Reading the interface between a minibinder and an N-acetyltransferase

The surface this binder covers is a stretch of exposed strands and neighbouring loops on an N-acetyltransferase from Gammaproteobacteria, with greasy side chains mixed among polar and charged ones. The binder has 67 residues and presents two helices and the loop between them. Nothing here comes from the bench: every structure is computed, and every outcome is called from a prediction.

Target sequence: MVGAVIHDTDKHQFTIDIGDYCAYLAYSDMGYKVIDIYTTYVPEALRGQNIAAELVAAAIDFVKQNNLKIITTCSYVERYIERKGLQALVQEA

Starting binder: NERIRELFREARRIRKDFIAAYLRRNPGVDPYFTFREDDPEDAAYYRSFERQRLRIVELIKEAEAAQ

In silico complex, binder last:
Amino acid sequence: MVGAVIHDTDKHQFTIDIGDYCAYLAYSDMGYKVIDIYTTYVPEALRGQNIAAELVAAAIDFVKQNNLKIITTCSYVERYIERKGLQALVQEA
Amino acid sequence: NERIRELFREARRIRKDFIAAYLRRNPGVDPYFTFREDDPEDAAYYRSFERQRLRIVELIKEAEAAQ
């Protein structure tokens, strides 16, 4: 079982801790109900366990629950959005 | 609000330019292992990028507060 995703609102991060390892997704508050998701980091030891997908899924739930929009330059998140058909959540421009 | 849309485009452009420059200096890096903001090896690139980005974010938030 993958550890629970924790939303650290002070650091603007979603984190998963498994043993001594920590994976995270980082975002910035851009104003106008827009966040910039700019990093998804998974330690090499945790790869292949779907950890990045769980981090992004938690961030997407947060976005939906708070009626936010996303801008992102993280290639993993861009592909996740395309794969899941979530383009409606992307801030145009 | 065309000014606001332009500011979002500029923030995105600045971030894309930073990522492109980072990848040129670090060929073969998997995007899942992108830089960390506090990584000393990336500090010079990061400081320049952060000054530009934070100025844009401030302008966006000032415009929001003025509405």

Each step mutates the running best and is compared with it. Mutations always refer to the binder.

Step 1 is p.Phe8Val/p.Arg12Tyr, and the bottom line is poorer predicted binding. In the first helix, Phe8 packs on target Met30 and Val34, while Arg12 lies against target Thr73 and forms a salt bridge with Glu78. The variant cannot be placed reliably. Losing either the ring or the charge could be responsible, and the starting design stays.

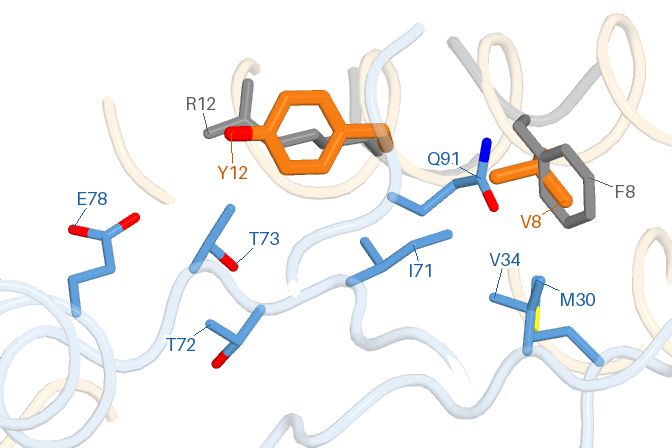
The p.Phe8Val/p.Arg12Tyr sites with target Met30, Val34, Thr73 and Glu78, showing old side chains in gray, new ones in orange and target residues in blue. Only one of the repeated predictions is pictured each time, with dashes for its possible hydrogen bonds; the text follows the consensus of the predictions, so the two can differ.

Carrying p.Tyr32Asp in step 2, the binder is expected to attach more firmly. Its loop tyrosine packs on target Tyr76 and hydrogen bonds to Arg79. Aspartate keeps the packing, makes a salt bridge with Arg79 and adds a hydrogen bond to Ser75, which binder Pro31 also reaches through its backbone. A small acid seems well matched to these polar partners. This becomes the running best.

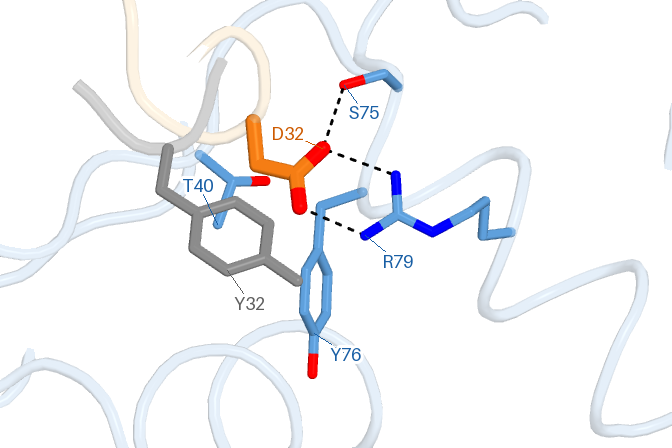
The p.Tyr32Asp site with target Ser75, Tyr76 and Arg79.

Once p.Gln67Ile is introduced in step 3, the modelled interaction stays about the same. The terminal glutamine hydrogen bonds to target Tyr32, whereas isoleucine only grazes it. That bond appears dispensable, but there is no advantage, so Gln67 stays.

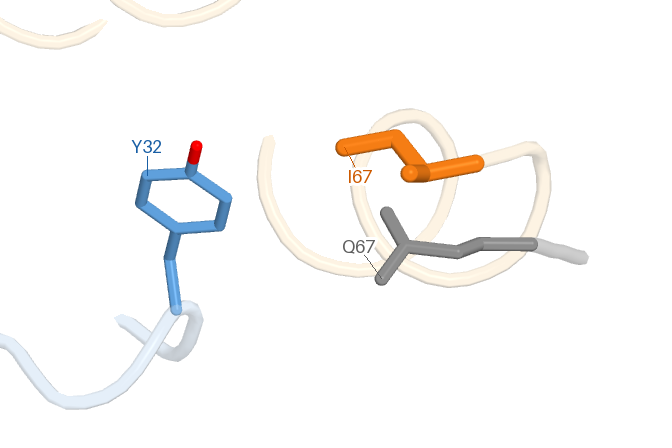
The p.Gln67Ile site with target Tyr32.

In step 4, the p.Val57Ala form is predicted to grip about as tightly. Both side chains pack from the second helix onto target Met30, so a methyl group apparently suffices here. The running best keeps valine.

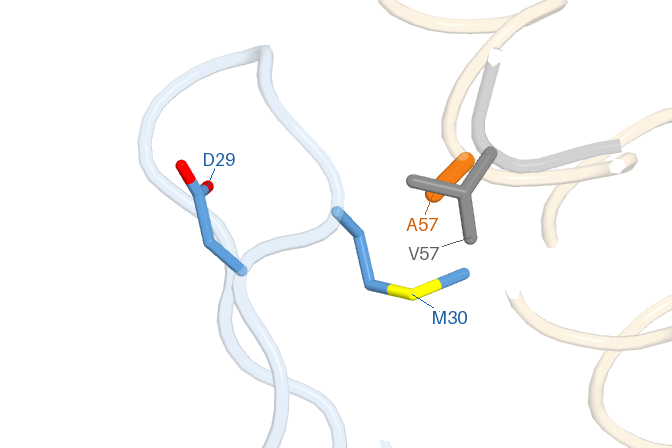
The p.Val57Ala site with target Asp29 and Met30.

The p.Arg53Tyr variant of step 5 gains predicted affinity. Arg53, in the second helix, hydrogen bonds to target Ser28. Tyrosine instead packs on Met30 and hydrogen bonds to Asp36, and binder Arg15 picks up a salt bridge with that same aspartate. A ring tipped with a hydroxyl plausibly suits a spot where a greasy residue adjoins an acid. The mutation is carried forward.

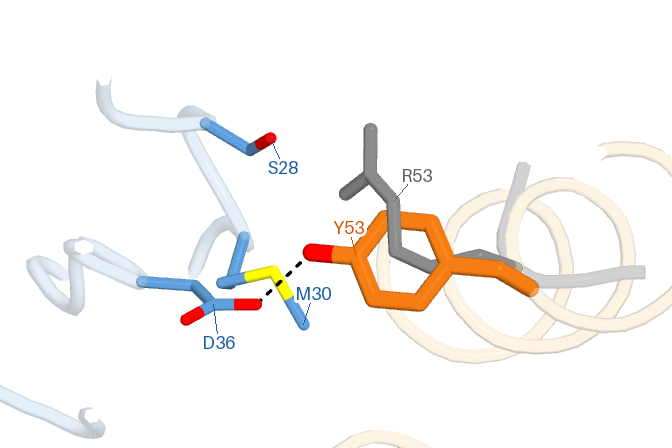
The p.Arg53Tyr site with target Ser28, Met30 and Asp36.

For p.Asp32Ser/p.Ile60Pro, step 6, the bottom line is much poorer predicted binding. Asp32 engages target Ser75, Tyr76 and Arg79, and Ile60 packs on target Met30 and Tyr32. The variant has no trustworthy placement. Serine removes a charge and proline is liable to disrupt the second helix, but their effects cannot be separated. Neither is kept.

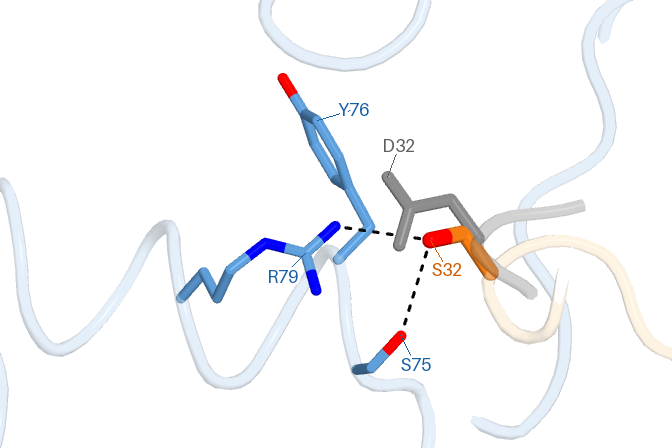
The p.Asp32Ser site with target Ser75, Tyr76 and Arg79.

With p.Val57Ala/p.Glu64Gly in step 7, the binder is expected to attach far less firmly. Ala57 still meets target Met30. Glu64, late in the second helix, packs on target Gly31 and Tyr32 and makes backbone-mediated hydrogen bonds with the latter; glycine hardly reaches it, and the binder shifts. Since Ala57 alone was tolerated, albeit before Tyr53 arrived, glycine is the likelier cause. The pair is dropped.

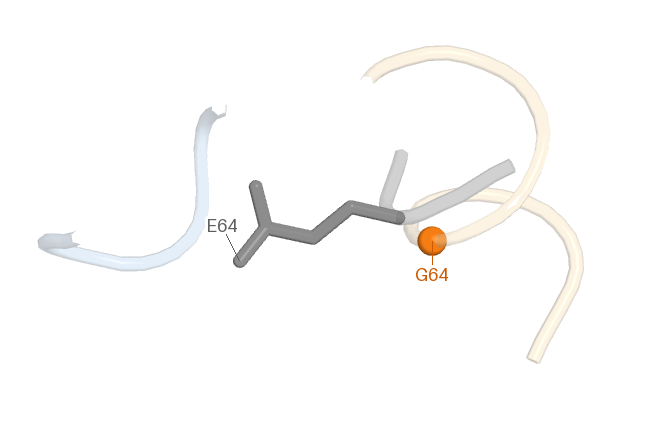
The p.Glu64Gly site, with the old binder laid onto the new pose.

When p.Arg12Lys/p.Glu37Leu goes in at step 8, the modelled interaction strengthens. Arg12 contacts the backbone of target Thr72, along with Thr73 and Glu78, while lysine packs on Ile71. In the loop, Glu37 hydrogen bonds to target Tyr24 and Tyr38, while leucine has no lasting partner. Binder Asp32 also loses its salt bridge. With so many polar contacts gone, the contacts do not readily explain the gain, and neither mutation can claim it alone. Both join the running best.

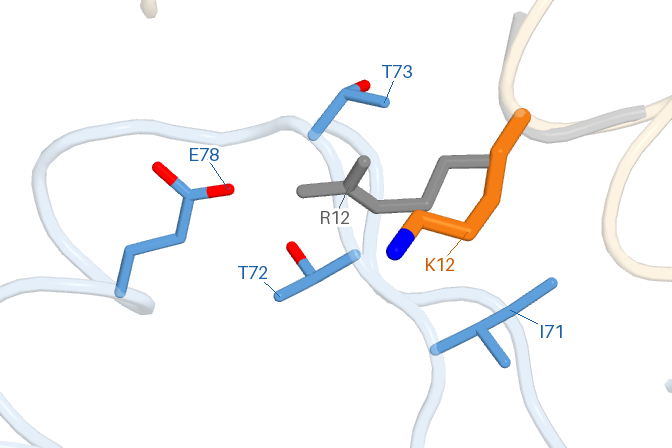
The p.Arg12Lys site with target Ile71, Thr72, Thr73 and Glu78.

The p.Ile4Val/p.Thr34Pro form in step 9 has a looser predicted grip. Valine, early in the first helix, packs on target Tyr32 as isoleucine does. Loop residue Thr34 skims target Tyr24, and proline skims Thr39 and Thr40. Elsewhere, binder Phe8 loses target Gln91 and binder Tyr53 loses a hydrogen bond to Ser28, though other contacts form. The cause is unclear, and the pair is set aside.

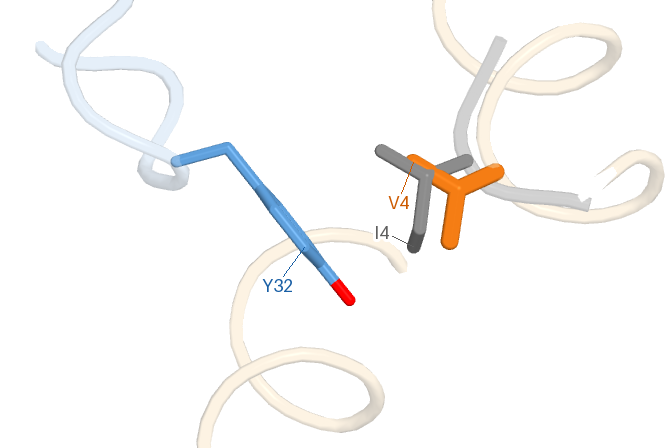
The p.Ile4Val site with target Tyr32.

In step 10, the p.Leu54Ser variant loses predicted affinity. Neither residue at this second-helix position touches the target consistently, so direct contacts offer no explanation. Leucine favors helices more than serine does and may support the binder's own fold. It stays.

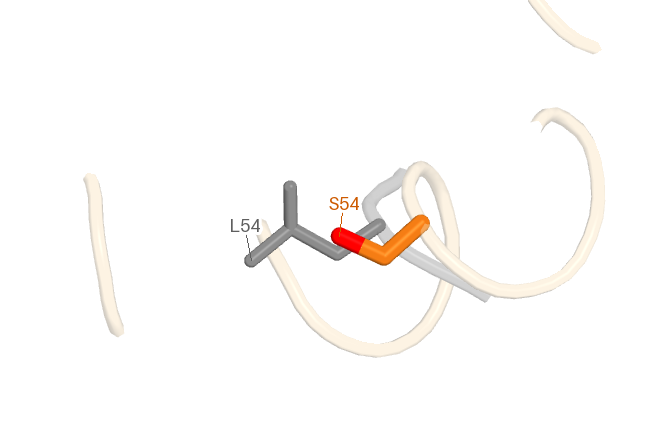
The p.Leu54Ser site, with no target residue near enough to draw.

The bottom line on p.Phe33Pro/p.Thr34Pro, step 11, is improved predicted binding. Beforehand, Phe33 packs on target Tyr41 and Thr34 only brushes Tyr24. Now Pro33 rests on target Thr39 and Pro34 takes over Tyr41, while binder Arg5 gains target Ala93. Consecutive prolines may stiffen the loop in a shape that fits this strand. Pro34 was also part of the unfavorable pair in step 9, so the credit goes to the combination, which is carried forward.

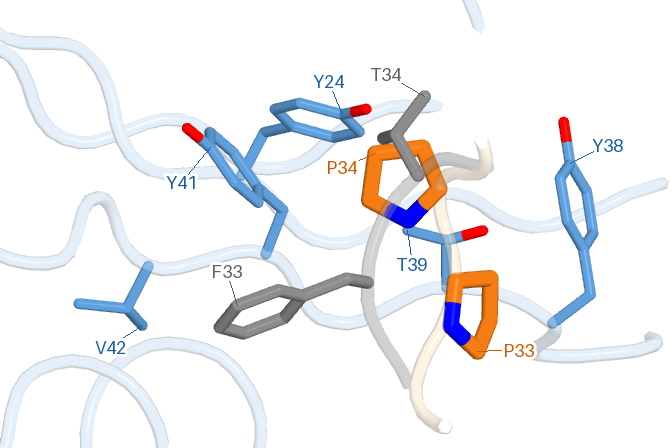
The p.Phe33Pro/p.Thr34Pro sites with target Tyr24, Thr39 and Tyr41.

Carrying p.Lys16Arg in step 12, the binder is expected to attach much less firmly. Lys16 packs from the first helix onto target Thr73, and with arginine the model finds no convincing arrangement. The charge is unchanged, so the broader guanidinium group may fit poorly, although there is no reliable structure to confirm that. Lysine stays.

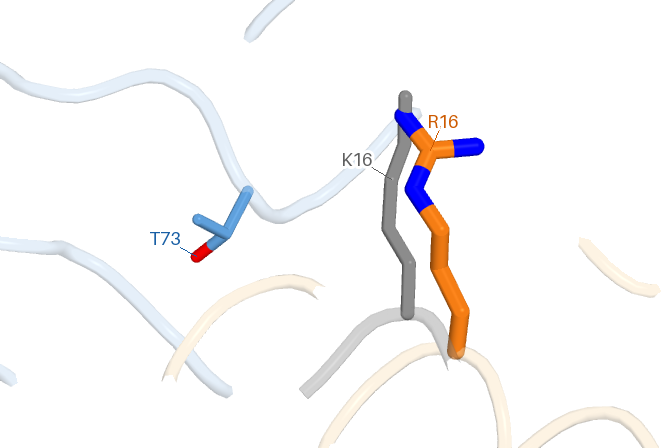
The p.Lys16Arg site with target Thr73.

Once p.Phe8Leu is introduced in step 13, the predicted interaction weakens sharply. Phe8 by now packs on target Val34, Ile71 and Gln91, and the leucine variant cannot be positioned with confidence. Being hydrophobic is apparently not enough, and the ring's size and flat shape probably matter. Phe8 is retained.

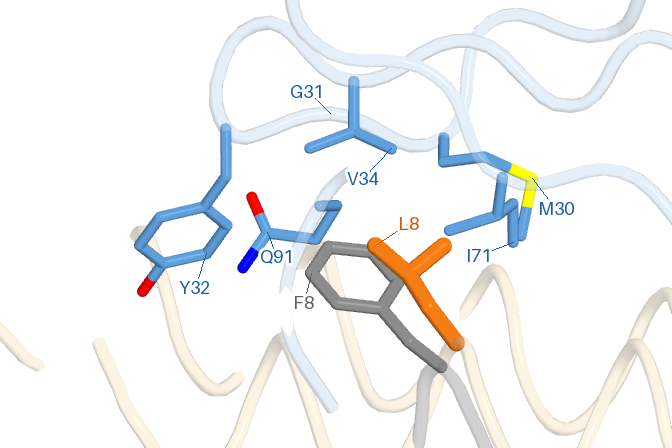
The p.Phe8Leu variant laid onto the earlier pose, with target Val34, Ile71 and Gln91.

In step 14, the p.Ile4Val/p.Phe8Leu form is predicted to grip far less tightly. Val4 loses the contact that Ile4 makes with target Tyr32, and Leu8 keeps only Ile71 among the ring's partners. The binder shifts, and its Arg15 gives up the salt bridge to target Asp36. Leu8 alone already causes a large drop, so this says little about valine. Both are discarded.

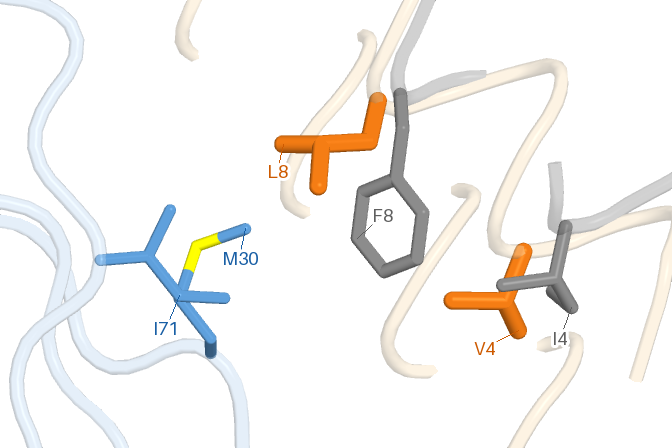
The p.Ile4Val/p.Phe8Leu sites with target Met30 and Ile71, the old binder laid onto the new pose.

The p.Arg5Ala variant of step 15 loses a great deal of predicted affinity. Arg5 reaches from the first helix to pack on target Ala93, while alanine makes no stable contact. Binder Lys12 also lets go of target Ile71, and binder Ala63 and Gln67 lose contacts with target Tyr32. The long side chain may help seat the whole binder, and it is kept.

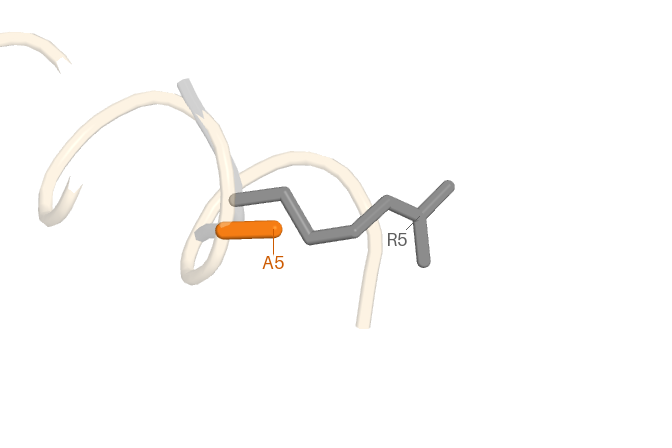
The p.Arg5Ala site, with the old binder laid onto the new pose.

For p.Lys16Leu/p.Glu64Pro, step 16, the bottom line is poorer predicted binding. Leucine preserves the packing on target Thr73, but proline trades the Glu64 contacts with target Gly31 and Tyr32 for a glancing touch. Proline has no backbone NH to donate and fits helices badly, which makes it the more plausible cause, though it is not tested alone. The running best is unchanged.

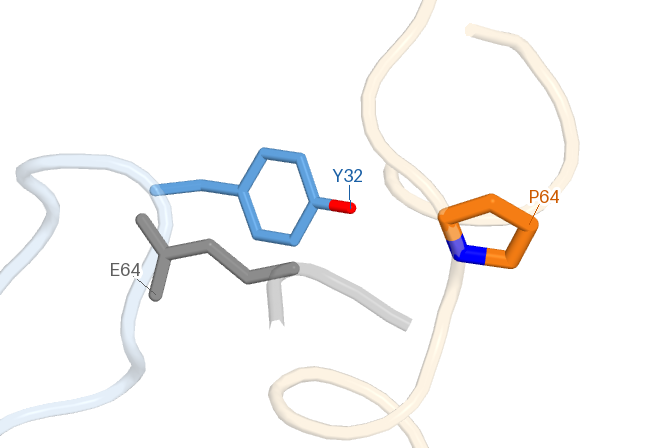
The p.Glu64Pro site with target Tyr32, the old binder laid onto the new pose.

With p.Pro33Ser in step 17, the binder is expected to attach far less firmly. Pro33 packs on target Thr39, and the serine variant yields no dependable complex. Both phenylalanine and proline offer a nonpolar ring here, so a small, polar residue may cost packing as well as loop rigidity. Proline stays.

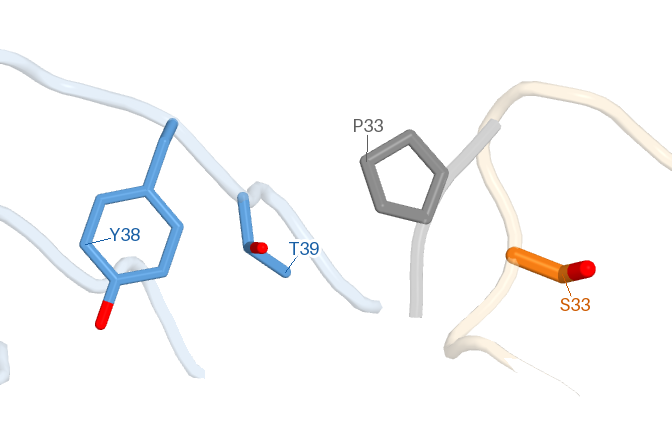
The p.Pro33Ser variant laid onto the earlier pose, with target Tyr38 and Thr39.

The best design overall is the one from step 11, p.Arg12Lys/p.Tyr32Asp/p.Phe33Pro/p.Thr34Pro/p.Glu37Leu/p.Arg53Tyr. Its interface is modelled confidently, and its predicted binding is far better than at the start.

Final binder: NERIRELFREAKRIRKDFIAAYLRRNPGVDPDPPFRLDDPEDAAYYRSFERQYLRIVELIKEAEAAQ

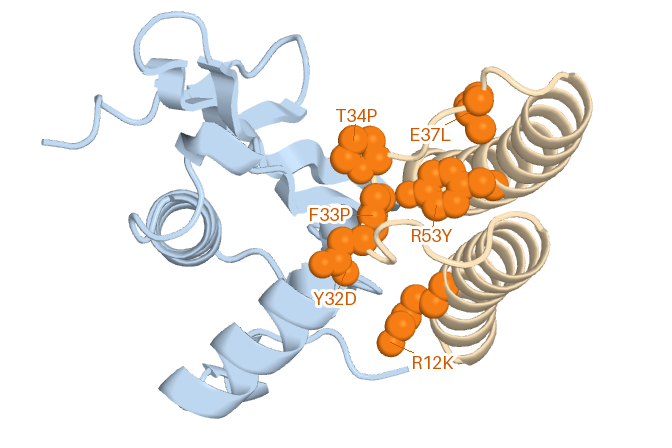
The final complex, with the target pale blue, the binder pale orange and side chains that differ from the start as orange spheres.

So what does this target want? In the binder's first helix, the predictions favor the Phe8 ring against target Val34, Ile71 and Gln91, the long Arg5 reaching Ala93, and lysines at 12 and 16 near Ile71 and Thr73, with Arg15 pairing with Asp36. In the loop, they favor Asp32 by target Ser75 and the Pro33 and Pro34 pair on Thr39 and Tyr41. Leu37 comes along with Lys12 but has no demonstrated role. In the second helix, they favor Tyr53 spanning target Ser28, Met30 and Asp36, with Ile60 and Glu64 holding the patch from Met30 to Tyr32.

Binder positions 57 and 67 tolerate the substitutions tried. The predictions argue against shrinking Phe8 or Arg5, putting serine at 33 or 54, or assuming arginine can stand in for Lys16. On evidence from paired mutations only, they also discourage proline at 60 and proline or glycine at 64.